# A minibinder for mycoredoxin: edits and their predicted effects

The target is mycoredoxin from Chloroflexota.

Target sequence: MKNNITIYGAYWCPDCRRSKRFLSEYQIAYNWIDIEQDDEARAYVEKLNHGKRIIPTITFGDGSFLVEPSNAELAKKLNLATQDAHSFHDVTIIGAGRPG

Starting binder: SLSEDEALDRMGEIKEYYRERGVTESTMSPERRALVRRLFVRAMLAMSPENARRVAEKYPDNPAFGRIFREAYEEVERRRRAQ

Folding the sequences together gives this model.
């Protein structure tokens, strides 16, 4: 019952997009709040972060929150058994970005 | 060429790859740092100038890879002005 998850972030934020994708891939429901469209949400994020606007900030139903978590930190928080895919190489990153 | 969404996703993947391996901007070799900056330049060229700026600056309190992002953005803006 720690599944009342909310991601506070912005569309352009790569880490916000990554966290949304991670939760979606594990079929974990979450609420998305764009802090650039919601002054109260922005103030709340700043309150949680001691006056600092840091995204993504992700809150959980037990009242805890994580700030800019890695996928591994999210997996640990949610007690997920994840496969570690070490096939990701620098060449793979370059190749996926093919010169254009 | 990259769509803007693909570019944003690619930048997040690059950051996560190095973060999971304990590599930071300050511990990265100069050659690796230059490569990552080039990849960010390519991604930012696929974005609107406004979104490239937002990614590069983020909020000032979001520290990871901030300098490399800003360097990439400055290069992109230099290229755009030269056009």
């Amino acid at each position: 019952m720690k599944n009342n998850i909310t991601i506070y972030g912005a569309y352009w934020c790569p880490d916000c997009r990554r966290s949304k994708r991670f939760l979606s891939e594990y079929q974990i429901a979450y609420n998305w709040i764009d802090i650039e469209q919601d002054d109260e949400a922005r103030a709340y994020v700043e309150k949680l972060n001691h006056g600092k606007r840091i995204i993504p900030t992700i809150t959980f139903g037990d009242g805890s929150f994580l700030v800019e978590p890695s996928n591994a930190e999210l997996a640990k928080k949610l007690n997920l058994a994840t496969q570690d895919a070490h096939s990701f190489h620098d060449v793979t990153i370059i190749g996926a970005g093919r010169p254009g | 060429s990259l769509s803007e969404d693909e570019a944003l996703d690619r930048m997040g993947e690059i950051k996560e790859y190095y973060r999971e391996r304990g590599v930071t901007e300050s511990t990265m070799s100069p050659e690796r740092r230059a490569l990552v900056r080039r990849l960010f330049v390519r991604a930012m060229l696929a974005m609107s100038p406004e979104n490239a700026r937002r990614v590069a600056e983020k909020y000032p309190d979001n520290p990871a890879f901030g300098r490399i992002f800003r360097e990439a953005y400055e290069e992109v803006e230099r290229r755009r002005r030269a056009q």

Structures and binding effects alike are computed estimates from models, and none has been tested by experiment.

**1.** The first variant carried three edits to the binder: E to A at position 20, L to E at position 35 and A to F at position 43. It is a better predicted binder than the start, and all three were carried forward. E20, on helix 1, had only grazed the target's S70, N71 and A72, and A20 touched nothing steadily. Positions 35 and 43, on helix 2, had no steady target contact before or after. Elsewhere, the binder's K58 gained packing on C13, while D61 lost its packing on K52 and N62 its hydrogen bond to E68. These contacts do not explain the gain, nor show which edit mattered.

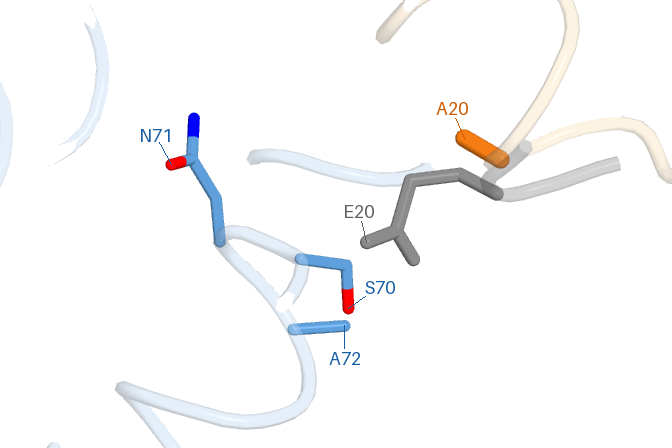
Close-up of E to A at position 20 near target residues S70, N71 and A72, with the old side chain gray, the new one orange and the target's residues blue. Each close-up shows one of several predicted models, with close polar atoms joined by dashes; a bond that most other predictions lack is treated as absent in the text.

**2.** Next came Y to F at position 18, N to L at position 51 and K to E at position 58. Together they are expected to hurt binding, so none was kept. On helix 3, K58 had packed on the target's W12, C13 and I55 and paired with the acids D15 and E68. E58 kept only the W12 packing and sat near another acid, E36. L51 lost N51's hydrogen bond to Y11 but packed on Y11 and W12, and F18 gained packing on F88. The binder also shifted, and V55 lost P14. Reversing the charge at position 58 beside acidic residues is a likely contributor, though the edits were not separated.

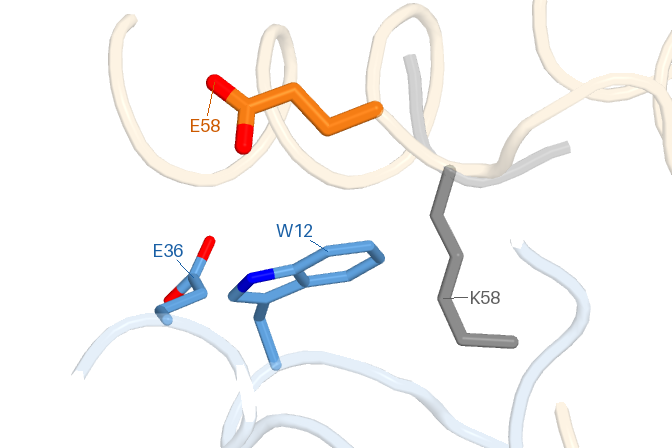
Close-up of K to E at position 58 near target residues W12 and E36, with the old binder laid onto the new pose.

**3.** This variant changed L to M at position 8, G to S at position 12 and E to V at position 35. Its predicted affinity is much lower, and the edits were dropped. On helix 1, M8 still packed on W12, P14 and R17, just as L8 had. S12 packed on P14 and R18, which G12 had only brushed, and position 35 stayed clear of the target. The binder shifted, however, costing M11 its packing on P14 and E13 its salt bridge with R21. The added bulk at position 12 may have pushed helix 1 out of place, but the trial cannot settle that.

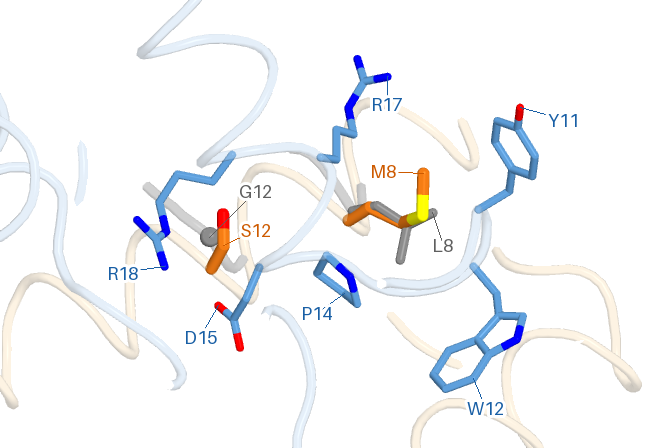
Close-up of L to M at position 8 and G to S at position 12 near target residues Y11, W12, P14, D15, R17 and R18.

**4.** A single edit followed, R to E at position 42. Predicted affinity is essentially unchanged, and the best design so far stayed as it was. This helix 2 residue had no steady contact with the target as arginine and gained none as glutamate. Even a full reversal of charge probably matters little where the side chain has no close partner.

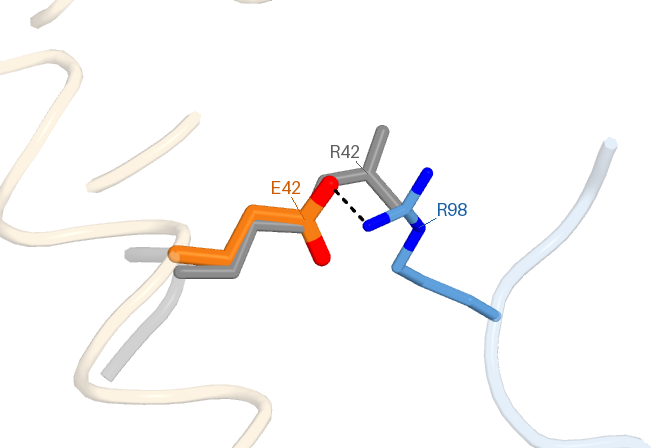
Close-up of R to E at position 42 near target residue R98.

**5.** Three edits on helix 1 were combined: G to F at position 12, I to R at position 14 and E to M at position 16. The result is a far poorer predicted binder, and all three were discarded. E16 had been well engaged: it packed on R18, S70 and N71, formed a salt bridge with R18 and hydrogen-bonded to the backbone of N71. G12 only brushed P14 and R18, and I14 had no steady contact. The model gave no trustworthy placement for the variant, so its new contacts cannot be read. Methionine cannot replace the charge of E16, which may be part of the problem, alongside the large ring at position 12.

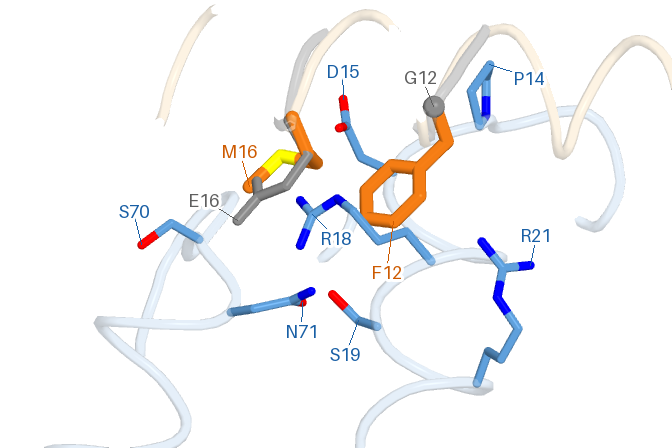
Close-up of G to F at position 12 and E to M at position 16 near target residues P14, D15, R18, S19, R21, S70 and N71, with the variant laid onto the earlier design's pose.

**6.** Here P became A at position 30 and N became D at position 62. The pair is expected to help, and both edits joined the best design so far. Neither position, one on helix 2 and the other in a loop, had a steady target contact before or after. Nearby, Y59 gained packing on P14, while K58 gave up its salt bridge with D15. Any benefit would therefore seem indirect, and the contacts show neither its cause nor which edit supplied it.

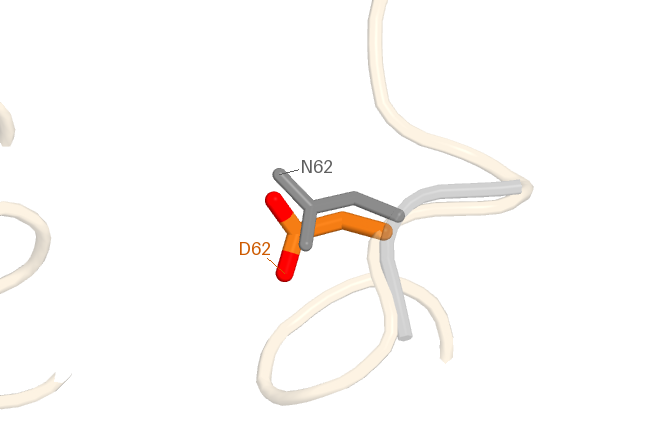
Close-up of N to D at position 62, where no target residue is close enough to be drawn.

**7.** The next variant joined E to N at position 16, N to F at position 51 and Y to F at position 59. Predicted affinity is far lower, and the edits were not kept. E16 had its contacts with R18, S70 and N71; N51 packed on W12; and Y59 packed on P14 and D15 and hydrogen-bonded to D15. No reliable arrangement emerged for the variant, so what replaced them is unknown. Asparagine has no charge to offer R18, and phenylalanine lacks the hydroxyl that lets tyrosine hydrogen-bond, so two polar links were plausibly lost together.

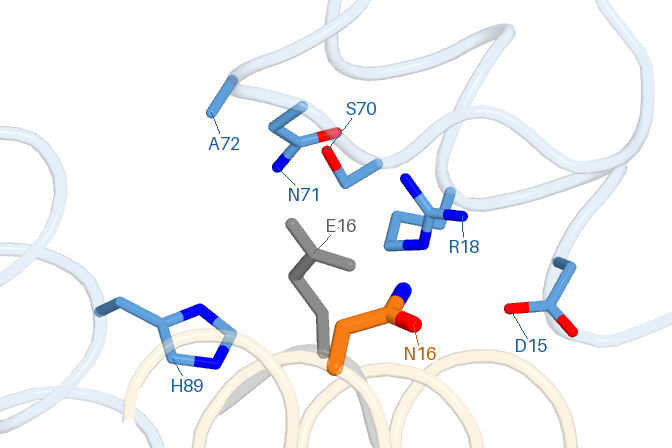
Close-up of E to N at position 16 near target residues D15, R18, S70, N71, A72 and H89, with the variant laid onto the earlier design's pose.

**8.** S to I at position 1, E to V at position 16 and R to Q at position 54 were tried together. This too is a much poorer predicted binder, and the best design so far was left alone. S1 had no steady target contact. E16 held R18, S70 and N71 as before, while R54, on helix 3, packed on W12 and paired with E36. The variant's pose was again too uncertain to read. Valine and glutamine are both uncharged, so neither could restore the salt bridges of the residues they replaced, a possible but unseparated cause.

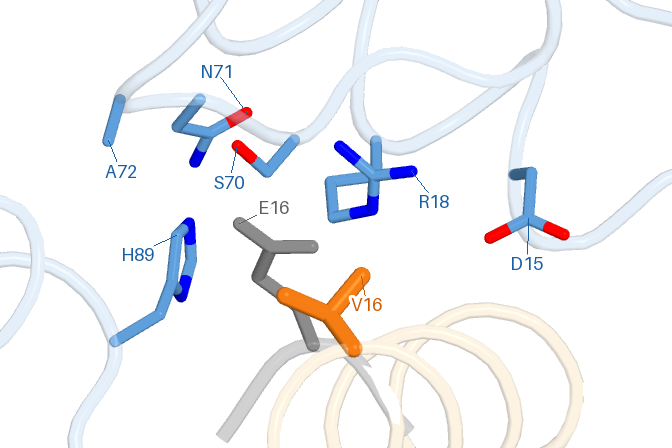
Close-up of E to V at position 16 near target residues D15, R18, S70, N71, A72 and H89.

**9.** This variant held D to N at position 5, Y to F at position 17 and K to L at position 58. It is predicted to bind about as well as its parent, so the edits were not adopted. N5 replaced D5's salt bridge with R17 by a hydrogen bond and still packed there. F17 lost Y17's packing on D90, I93 and I94. L58 gave up the salt bridge with E68 and the hydrogen bond to the backbone of I55, yet kept packing on W12, C13 and I55. K15 picked up a salt bridge with E68, though Y59 lost P14. Retained nonpolar packing at position 58 may have offset the lost charge.

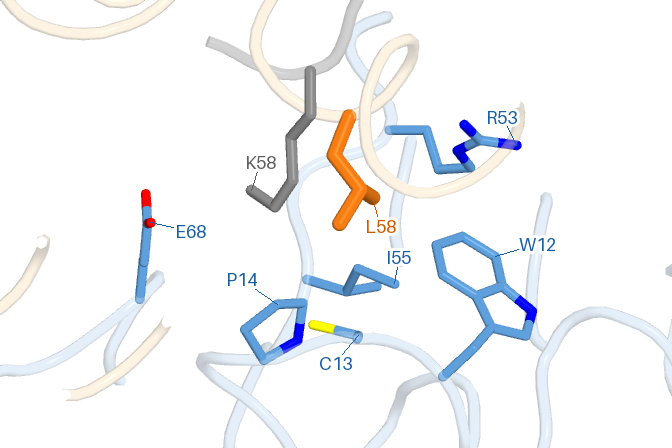
Close-up of K to L at position 58 near target residues W12, C13, P14, R53, I55 and E68.

**10.** Two lysines were replaced, K to L at position 15 and K to E at position 58. The variant is a poorer predicted binder, and the lysines stayed. L15 merely grazed P14 and D15, where K15 had made a salt bridge with D15. E58 packed on W12 and I55 and found a new partner in R53, but it lost C13 and lay close to the like-charged E68. L8 gained Y11, while R19 lost S70 and its hydrogen bond to the backbone of E68. Removing two positive charges beside acidic target residues probably weakened the fit.

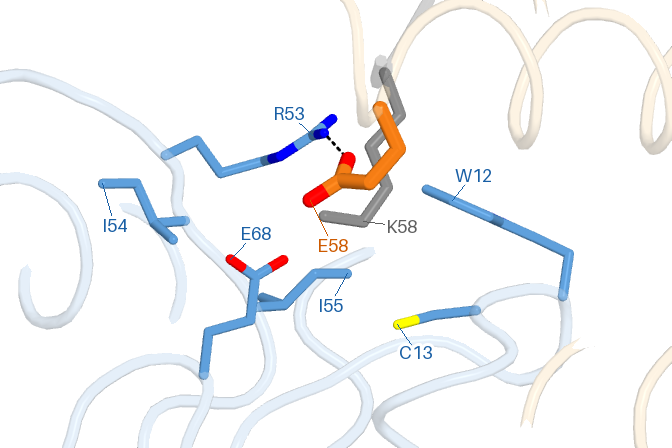
Close-up of K to E at position 58 near target residues W12, C13, R53, I54, I55 and E68.

**11.** One edit was made, P to A at position 60. Predicted affinity is higher, and A60 was carried forward. Neither side chain had a steady target contact. The visible change was next door, where Y59 gained a hydrogen bond to the backbone of D15. Since this edit stood alone, the predicted gain belongs to it; proline restricts the backbone more than alanine does, so the swap may have let Y59 settle better.

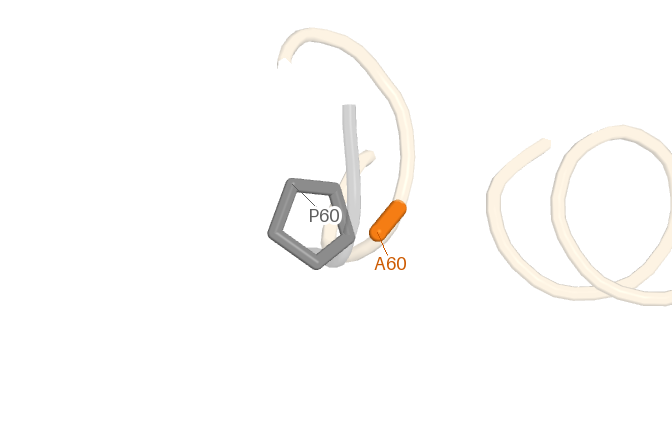
Close-up of P to A at position 60, where no target residue is close enough to be drawn.

**12.** E to R at position 13, F to D at position 43 and K to A at position 58 made up the next variant. They are expected to hurt binding badly, and all were rejected. R13 packed on I93 but faced the like-charged R21, with which E13 had formed a salt bridge. A58 kept W12 and lost C13, I55 and E68. Position 43 touched nothing on the target either way. The binder shifted, and D9 lost its packing on R21. Placing positive charge against R21 is a plausible reason, with the shortened side chain at position 58 possibly adding to it.

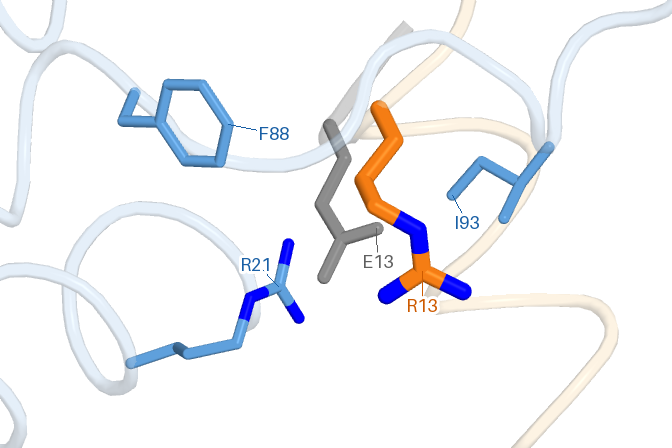
Close-up of E to R at position 13 near target residues R21, F88 and I93.

**13.** At position 35, E was changed to Q with nothing else altered. No real difference in binding is predicted, so E35 remained. The glutamate had no steady target contact, and Q35 only grazed R98. Losing a charge here seems to cost little, presumably because that charge was not engaged with the target.

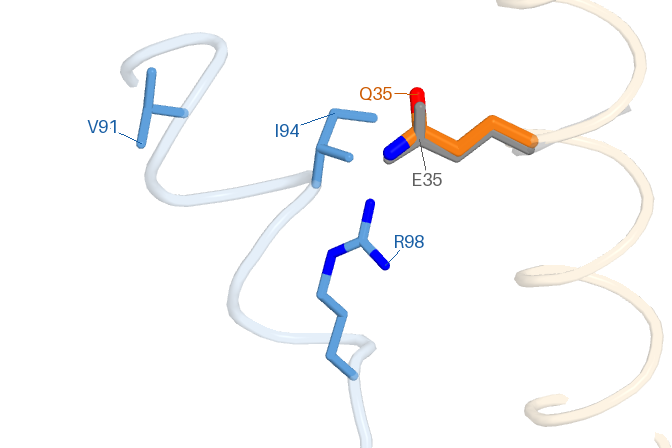
Close-up of E to Q at position 35 near target residues V91, I94 and R98.

**14.** L to E at position 8 was combined with R to Q at positions 32 and 42. Predicted affinity falls steeply, and the best design so far was retained. L8 had packed on W12, P14 and R17; E8 had no steady target contact, and the binder shifted. Q32 only brushed P14, while Q42 traded a glancing touch on R98 for one on Q37. A charged side chain is poorly suited to the nonpolar packing that L8 provided, which may account for much of the loss.

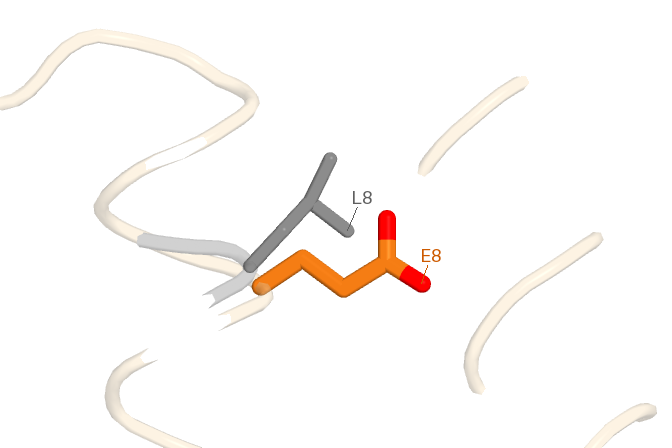
Close-up of L to E at position 8, with the old binder laid onto the new pose and no target residue close enough to be drawn.

**15.** The same position was then changed alone, L to R at position 8. This is a far poorer predicted binder, and L8 was kept. R8 lost all of the leucine's packing on W12, P14 and R17, and the binder settled in a different pose. With no other edit present, the predicted loss can be assigned to this one. Arginine is charged and would also sit poorly beside the target's own R17.

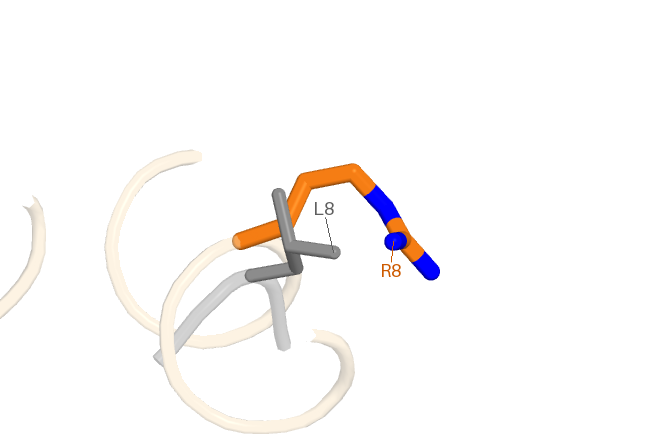
Close-up of L to R at position 8, with the old binder laid onto the new pose and no target residue close enough to be drawn.

**16.** E to M at position 16 was paired with Y to G at position 59. The combination is expected to hurt binding severely, and neither edit was kept. M16 packed on R18, N71 and H86 but lost S70, the salt bridge with R18 and the hydrogen bond to the backbone of N71. G59 lost every contact Y59 had made with P14 and D15. K58 gained a salt bridge with D15, evidently not enough to compensate. Both edits removed polar links, and glycine also removed a whole aromatic side chain, so the blame cannot be divided.

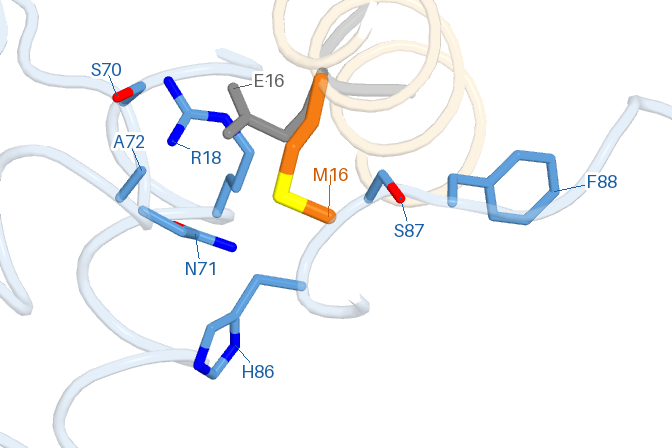
Close-up of E to M at position 16 near target residues R18, S70, N71, A72, H86, S87 and F88.

The overall best was therefore the design from variant 11, which joins E20A, L35E, A43F, P30A, N62D and P60A. Its predicted affinity is far higher than the start's, and its modeled interface is confident.

Final binder: SLSEDEALDRMGEIKEYYRARGVTESTMSAERRAEVRRLFVRFMLAMSPENARRVAEKYADDPAFGRIFREAYEEVERRRRAQ

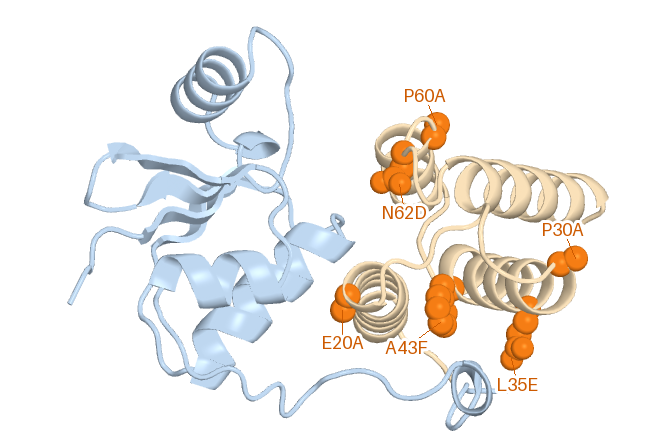
The whole final complex, with the target pale blue, the binder pale orange and the side chains that differ from the start shown as orange spheres.

What this target wants, as far as the predictions go, is a binder with a nonpolar center and well-matched charges around it. The clearest position is 8, where they favor leucine against W12, P14 and R17; arginine alone was strongly disfavored, and glutamate fared badly in company. Even methionine came with a large loss, though alongside other edits. At position 16 the predictions favor glutamate, which reaches R18, S70 and N71. Methionine, asparagine and valine all appeared in much poorer variants, but never alone. Acids at positions 5, 9 and 13 suit the target's R17 and R21. Asparagine was tolerated at position 5 in a mixed variant, while arginine at 13 belonged to a poor one.

On helix 3, position 58 wants a long side chain that packs on W12, C13 and I55. Lysine adds a partner for E68, and leucine was acceptable in combination; glutamate and alanine are best avoided, with the same caution about shared edits. Tyrosine at position 59 suits P14 and D15, although its replacements were never isolated. Bulk at position 12 looks risky on similar evidence. Away from the contacts, positions 35 and 42 tolerated single polar or charged swaps, and alanine at position 60 helped by itself, a reminder that a residue need not touch the target to matter in the predictions.